# Reshaping a minibinder against a Longispora acetyltransferase

The binder covered a largely helical surface of a putative GNAT family acetyltransferase from Longispora, where nonpolar side chains lay among charged ones and loops bordered the site. The 70-residue minibinder met this surface with its strands, its loops and a helix. All structures and binding effects described here were computed, and none was measured.

Target sequence: MIIRRATMADTAHLRALRIEALADAPLAFATKLDEALSRPNETWVEATARGAAGVEQVQFVAEVDGRIVGSSIGLARDDHTYVIGVYIQPAHRGRGLLGGIIGALAHWSVACGRPELRLDVTSAAAQRAYQKMGFVETGRGPGFTPLSTWSKVFMALPLPCAAVADGPGGHAR

Starting binder sequence: MEEAVATFPNRSGKVVILSFKDGKLIFRQGDTEVTVNLKAYSPEERRERLRILARQLPPRAAKLLEEVNR

Modelled complex:
Amino acid sequence: MIIRRATMADTAHLRALRIEALADAPLAFATKLDEALSRPNETWVEATARGAAGVEQVQFVAEVDGRIVGSSIGLARDDHTYVIGVYIQPAHRGRGLLGGIIGALAHWSVACGRPELRLDVTSAAAQRAYQKMGFVETGRGPGFTPLSTWSKVFMALPLPCAAVADGPGGHAR
Amino acid sequence: MEEAVATFPNRSGKVVILSFKDGKLIFRQGDTEVTVNLKAYSPEERRERLRILARQLPPRAAKLLEEVNR
Repeated sequence: MIIRRATMADTAHLRALRIEALADAPLAFATKLDEALSRPNETWVEATARGAAGVEQVQFVAEVDGRIVGSSIGLARDDHTYVIGVYIQPAHRGRGLLGGIIGALAHWSVACGRPELRLDVTSAAAQRAYQKMGFVETGRGPGFTPLSTWSKVFMALPLPCAAVADGPGGHAR
Repeated sequence: MEEAVATFPNRSGKVVILSFKDGKLIFRQGDTEVTVNLKAYSPEERRERLRILARQLPPRAAKLLEEVNR
């Protein structure tokens, strides 16, 4: 497996993965599937360019056998990196890919002078996975949709954190 | 045939094809094809996902999702 920064060559695959994520986990994201299906290609190109540049945001991908099977985005904030768009294809879950992506985001965050990761979760399974990585709950709010039966849980991870430091073959350098 | 198909325009008028075959939802728009394997989930998780998606999509797609969810 490989954890790496997105490149412009990834644009079509990242669009497809994002649409898959919205169809697969419609309560986990603020964006709705019909909105994403309607976005012009230029918007996807621009989003990939921002993620590849690694300035105001960064995107990391998990690659298995030459295929992108997971991704997340880190948004630069004043004193933290805000982590969004976390998705791993179901067949590739439970194999350390989430930890690899979070480790890459943590490394980028520290290198940019941001001593904390923050994210929102909408499921108990996701909350437990992040707790095992050392994230702690910092608050709760309304879900992304009125249909959600779960509150959004805000979580934070102070950095540096040994539990999410380098995975094998990570881009931490 | 054990397929179900719905064709609908997105907000910009481009054609989206939603199909169901062999436990998989397949979304196709132009050169993009996306597959969601519903067999990866418990029946309860699958039903919840389909109900939520049916509320997000135009009527023809919503009807297909309701039929799959029976």

Each step made substitutions in the parent, the best binder found up to that point, and was judged against it.

## Step 1: R11I/Y41G

The binder's loop residue R11 formed a salt bridge with target D34, lay against E35 and S38, and hydrogen-bonded to S38 through its backbone. Y41, in another binder loop, hydrogen-bonded to target D24. With R11I/Y41G in place, the binder was predicted to bind far worse.

No reliable bound pose emerged. Both substitutions removed a polar partner for a target aspartate, so either could have been responsible.

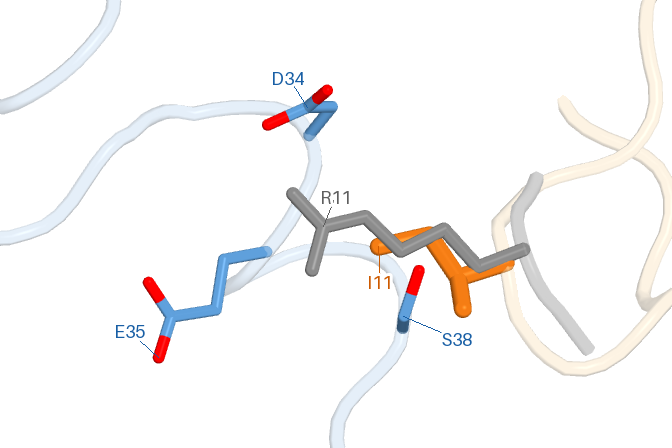
R11I beside target D34, E35 and S38, with the old side chain in gray, the new one in orange and target residues in blue. Only one of the repeated predictions is pictured each time, with dashes for its possible hydrogen bonds; the description keeps to bonds found in a majority of the models.

## Step 2: N10D/V34M

On the binder's first strand, N10 hydrogen-bonded to the backbone of target L37 and touched S38. On its fourth strand, V34 rested on target A16, I19 and E20. The prediction left the parent a much better binder than N10D/V34M.

The variant could not be placed with confidence. Aspartate lacks asparagine's hydrogen-bond donor, and methionine may have been too long for the valine's space, but the effects were not separated.

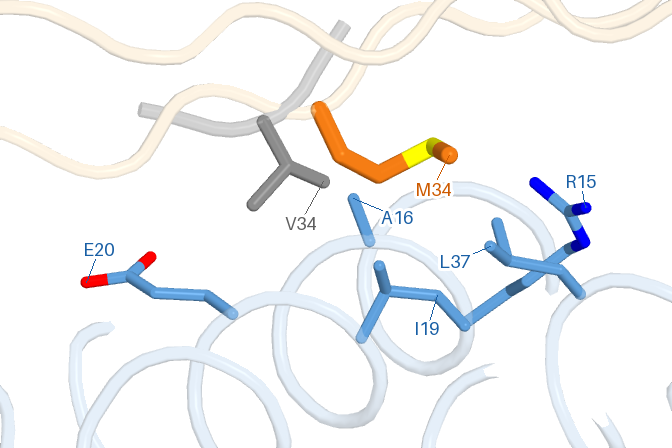
V34M with target R15, A16, I19, E20 and L37.

## Step 3: S12P/Y41F

Binder loop residue S12 only grazed target S38, while Y41 leaned on and hydrogen-bonded to target D24. With S12P/Y41F, the binder was expected to bind much less tightly.

Again the pose was uncertain. Phenylalanine lacks the tyrosine hydroxyl, and proline could have distorted the loop carrying binder R11.

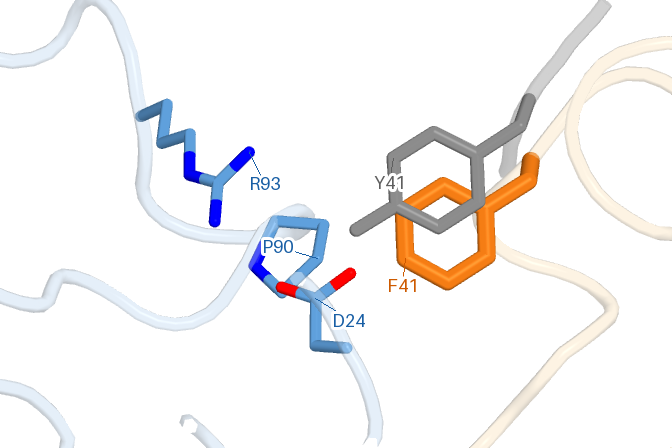
Y41F with target D24, P90 and R93.

## Step 4: V34H/L57I

Binder V34 sat against target A16, I19 and E20, and the binder's loop residue L57 against target L33 and D34. In the models, V34H/L57I looked like a far worse binder than the parent.

No dependable complex was found. A bulkier, polar histidine may have fitted poorly against the target helix, though isoleucine's different branching could also have disturbed packing.

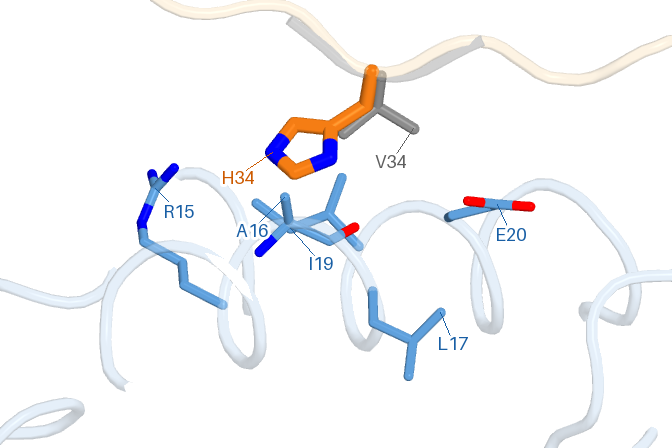
V34H, laid onto the parent's pose, with target R15, A16, L17, I19 and E20.

## Step 5: A40R

Binder A40, in a loop, made only glancing contact with target P90. The predicted affinity of A40R was a large improvement over the parent.

R40 lay against target P90 and A91, and binder N10 gained packing with target L37. Arginine's long side chain probably covered a loop that alanine could scarcely reach. A40R was carried forward as the new parent.

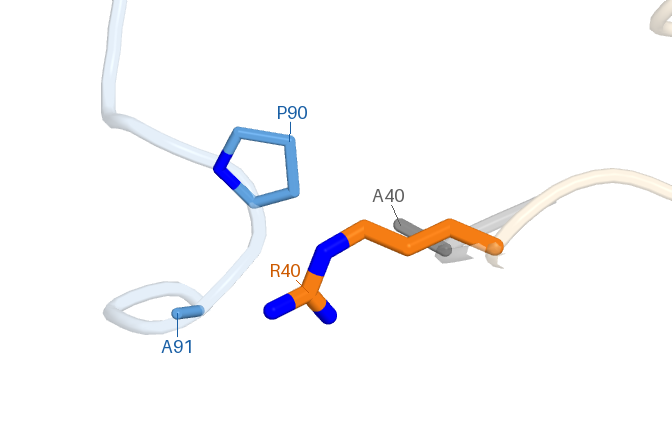
A40R with target P90 and A91.

## Step 6: R11S/I52V

Binder R11 paired with target D34 and touched E35 and S38. I52, on the binder's helix, contacted target P26, L27 and L147. Relative to the parent, R11S/I52V seemed to strongly disfavor complex formation in the prediction.

S11 hydrogen-bonded to target D34 and S38 but could not form a salt bridge. V52 no longer reached target L147, and binder Q56 lost its hydrogen bond to the backbone of target L33. Either shorter side chain might have contributed.

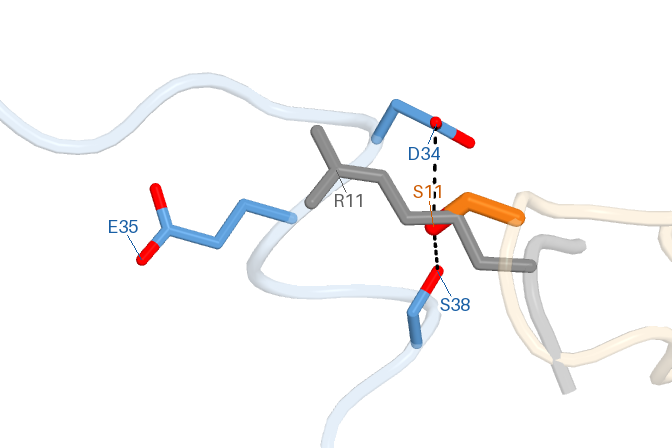
R11S with target D34, E35 and S38.

## Step 7: V36R

V36, on the binder's fourth strand, nestled against target A23 and D24. With V36R in place, modelled binding was far worse.

The variant had no trustworthy pose. Although acidic target residues lay nearby, there was probably too little room for arginine where a compact valine had faced the helix.

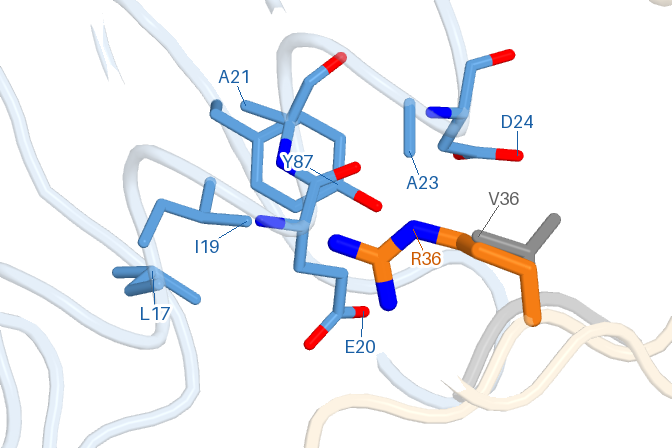
V36R, laid onto the parent's pose, with target I19, E20, A23, D24 and their neighbors.

## Step 8: R49H

R49, on the binder's helix, hydrogen-bonded to the backbone of target D24. The parent was predicted to remain the better binder, well ahead of R49H.

H49 bonded instead to the backbone of target A23 and touched D24 and P26. Binder R40 gained a salt bridge with target D24, but lost A91 and approached the like-charged R93, while binder I52 lost target L147. The shorter, mostly neutral histidine apparently rearranged its surroundings unfavorably, despite the new contacts.

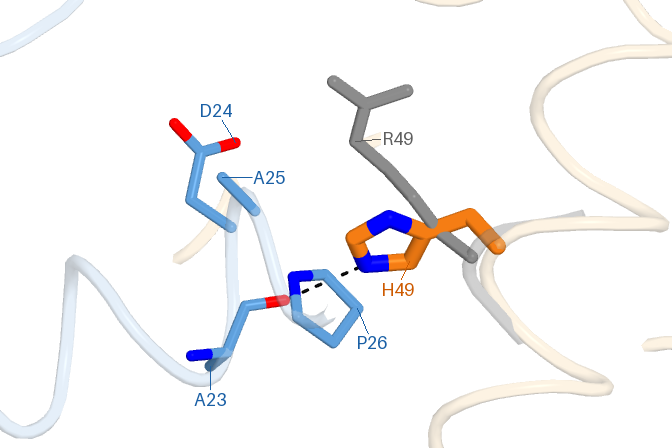
R49H with target A23, D24, A25 and P26.

## Step 9: R11S/K14F

Binder R11 held the salt bridge to target D34, whereas K14, on the binder's second strand, had no lasting target contact. With R11S/K14F, much weaker binding was expected.

S11 kept hydrogen bonds to target S38 but lost D34 and E35, and F14 merely brushed S38. Binder I52 also lost target L147. The missing charge pair was a plausible cause, though K14F could have shared the blame.

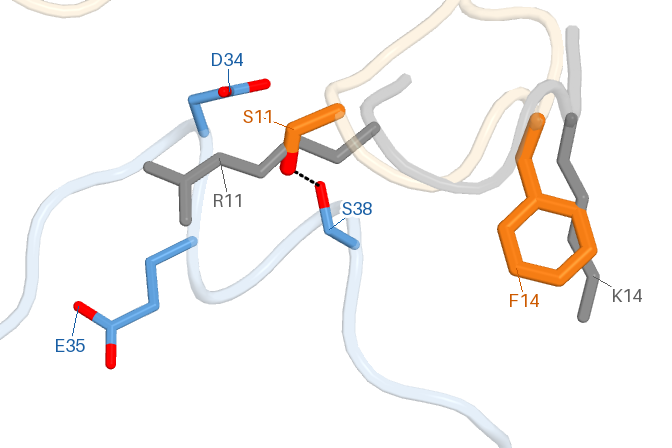
R11S/K14F with target D34, E35 and S38.

## Step 10: K14F

This step changed only binder K14, which did not steadily touch the target. The K14F variant looked like a worse binder than the parent in the prediction.

F14 stayed clear of the target too, and small packing gains elsewhere did not explain the decline. It was milder than in step 9, suggesting that R11S had added a cost there.

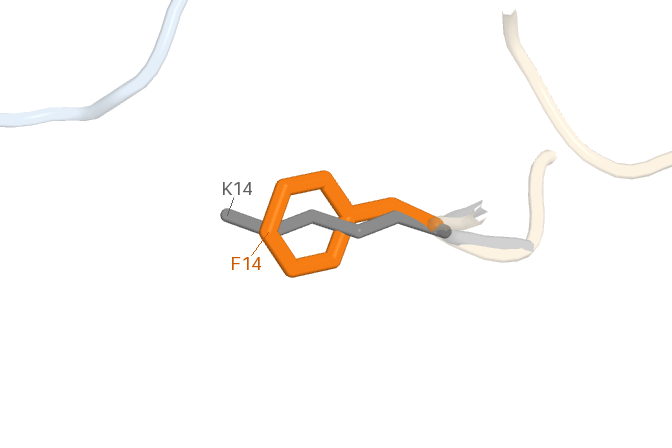
K14F, with no target residue close enough to be drawn.

## Step 11: M1E/E48Q

M1, at the binder's N terminus, had no steady target contact, and E48, on its helix, lay against target L27. Computed affinity for M1E/E48Q showed an improvement over the parent.

E1 remained away from the target, while Q48 lightly touched target L27, L147 and T149. Binder Q29 gained a hydrogen bond to target R15, and binder R40 lost target A91. A neutral amide may have suited the leucine-rich patch better than a carboxylate, but neither substitution was tested alone. Both joined A40R in the new parent.

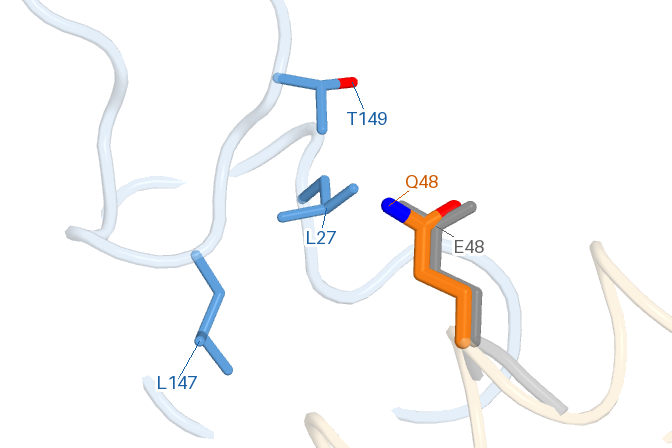
E48Q with target L27, L147 and T149.

## Step 12: S12G/K14F

Binder S12 skimmed target S38, and binder K14 stood apart from the interface. Relative to the parent, S12G/K14F was predicted to disfavor complex formation.

Neither new residue touched the target consistently. Glycine may have loosened the loop, but K14F alone had already scored as a decline on the previous parent, so S12G need not have contributed.

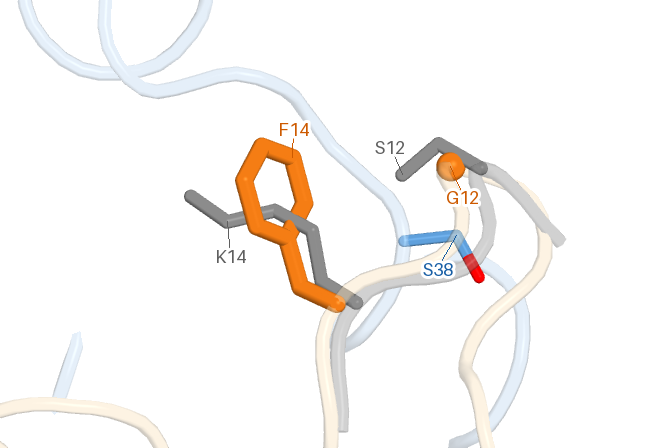
S12G/K14F with target S38.

## Step 13: R11S/K14F

This pair returned on the updated parent, where binder R11 still paired with target D34 and binder K14 still lacked a partner. With R11S/K14F in place, the binder was predicted to bind worse.

S11 hydrogen-bonded to target D34 and S38, and F14 grazed L37 and S38. Binder S12 gained a bond to the backbone of target S38, but binder Q29 lost target R15. The neutral hydrogen bonds apparently did not offset the combined losses.

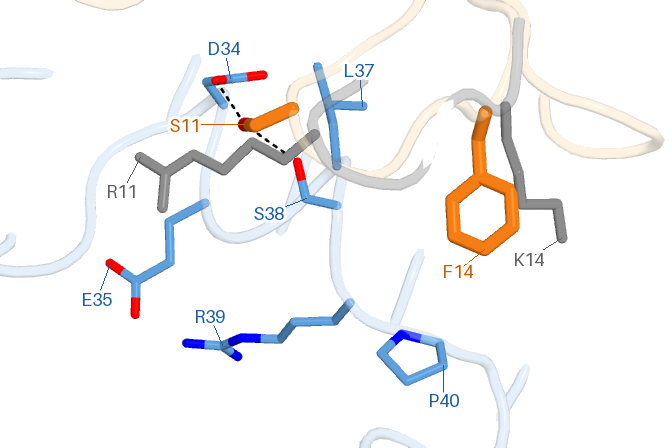
R11S/K14F with target D34, E35, L37, S38, R39 and P40.

## Step 14: R11S/I52V

In the parent, binder R11 formed its salt bridge with target D34, and binder I52 covered target P26, L27 and L147. By prediction, the parent remained a better binder than R11S/I52V.

This time V52 kept all of isoleucine's partners, whereas S11 traded the salt bridge for a hydrogen bond and lost target E35. That pointed toward position 11 as the likelier cause.

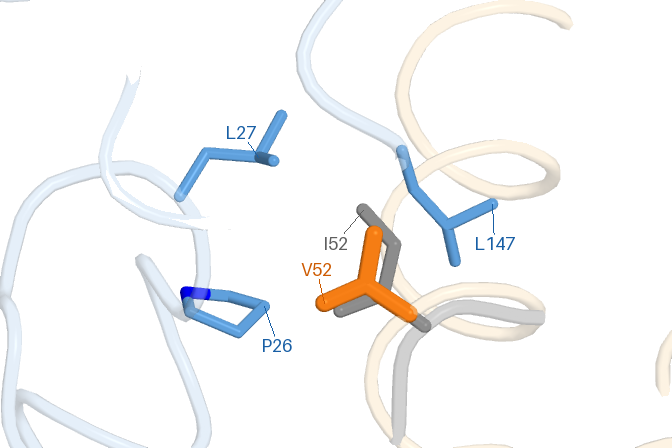
I52V with target P26, L27 and L147.

## Step 15: I52V

Here only binder I52, facing target P26, L27 and L147, was changed. With I52V, the binder was expected to bind about as tightly as the parent.

V52 retained those partners. Binder Q48 gained contact with target L27 and a bond to the backbone of L147, and binder R49 touched target P26, perhaps compensating for the lost methyl group. This implicated R11S in the decline at step 14. With no gain to offer, I52V was not carried forward.

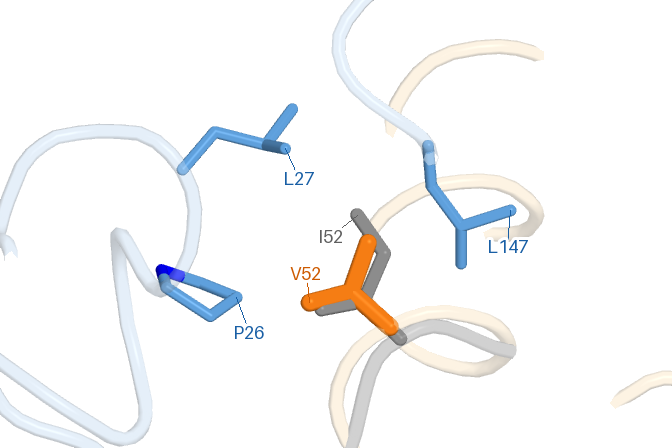
I52V with target P26, L27 and L147.

## Step 16: Y41Q/L57A

Binder Y41 hydrogen-bonded to target D24, and binder L57 rested on target L33 and D34. The Y41Q/L57A variant looked like a far worse binder in the models.

No convincing pose was obtained. Glutamine may not have reproduced tyrosine's reach, and alanine removed most of leucine's nonpolar surface. Their separate costs remained unknown.

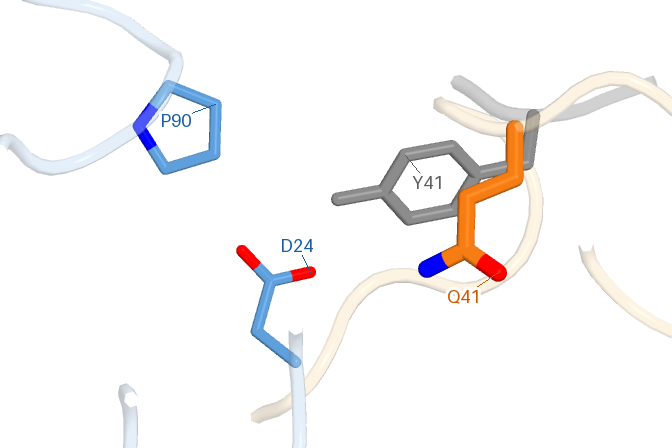
Y41Q, laid onto the parent's pose, with target D24 and P90.

## Step 17: N10R/Y41F

Binder N10 bonded to the backbone of target L37 and touched L37 and S38, while binder Y41 bonded to target D24. The predicted affinity of N10R/Y41F marked a decline from the parent.

R10 formed a salt bridge with target D34 and a hydrogen bond to S38, but binder R11 lost its own contacts with D34, E35 and S38. The new arginine thus seemed to displace its neighbor while giving up the L37 bond. F41 also lost the hydrogen bond to target D24, so both substitutions may have mattered.

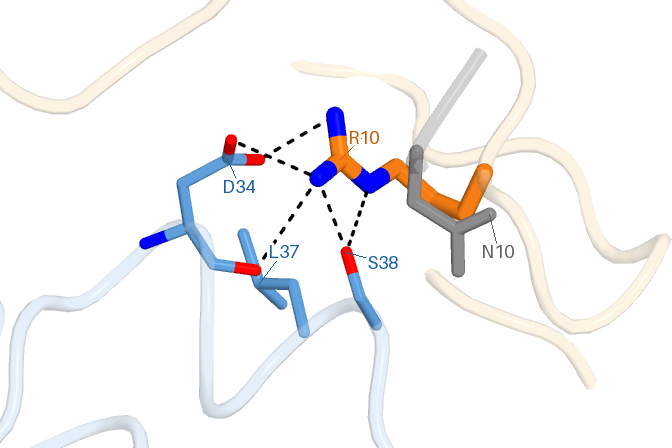
N10R with target D34, L37 and S38.

## Step 18: K14F

Binder K14, still without a steady target contact, was substituted alone on the updated parent. Relative to that parent, K14F seemed to disfavor the modelled complex.

F14 again found no partner. Binder N10 lost packing with target L37 and binder Q29 lost target R15, although binder S12 gained a bond to target S38. The effect was presumably indirect, and the contacts did not reveal its origin. Since K14F alone matched the size of the declines in steps 12 and 13, no extra cost could be assigned to its companions there.

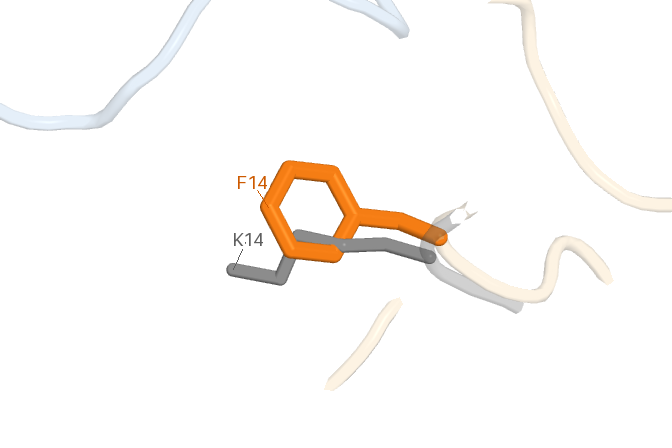
K14F, with no target residue near enough to appear.

## What this target wants from a binder

The best design was the parent from step 11, carrying M1E/A40R/E48Q. It had a confidently modelled interface and was predicted to bind far better than the starting binder.

Final binder sequence: EEEAVATFPNRSGKVVILSFKDGKLIFRQGDTEVTVNLKRYSPEERRQRLRILARQLPPRAAKLLEEVNR

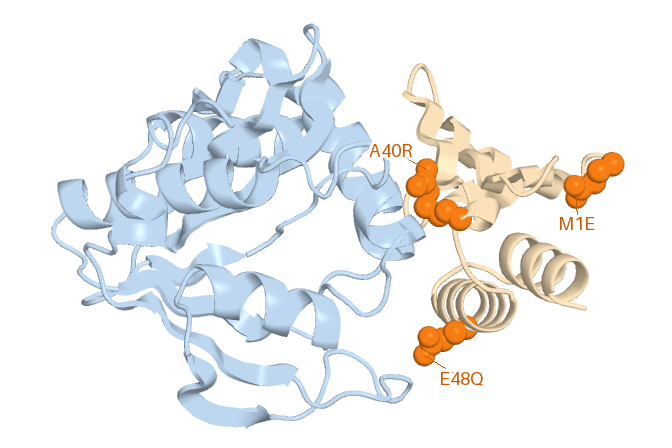
The whole final complex, with the target in pale blue, the binder in pale orange and side chains that differ from the start as orange spheres.

The predictions favored a long side chain at binder position 40, where arginine reached target P90 and gave the largest gain. They also favored glutamine at 48 together with glutamate at 1. Among the binder's polar contacts, they supported keeping R11 for target D34, R49 and Y41 for target D24, and N10 for the backbone of target L37, although N10 and Y41 were changed only in pairs.

The modelled packing favored compact nonpolar residues on the binder's fourth strand: V36 against target A23 and D24 and, less certainly, V34 against A16, I19 and E20. Binder position 52 accepted isoleucine or valine over target P26, L27 and L147 in the final background, while both pairs that replaced binder L57 fared badly. Binder F27, Q29, T32, L53, R55, Q56 and P58 completed the interface but were never varied.

The predictions argued against bulky residues at binder positions 34 and 36, shorter replacements for R11 or R49, and a competing arginine at 10. They also disfavored phenylalanine at 14, even though that position had no steady contact with the target.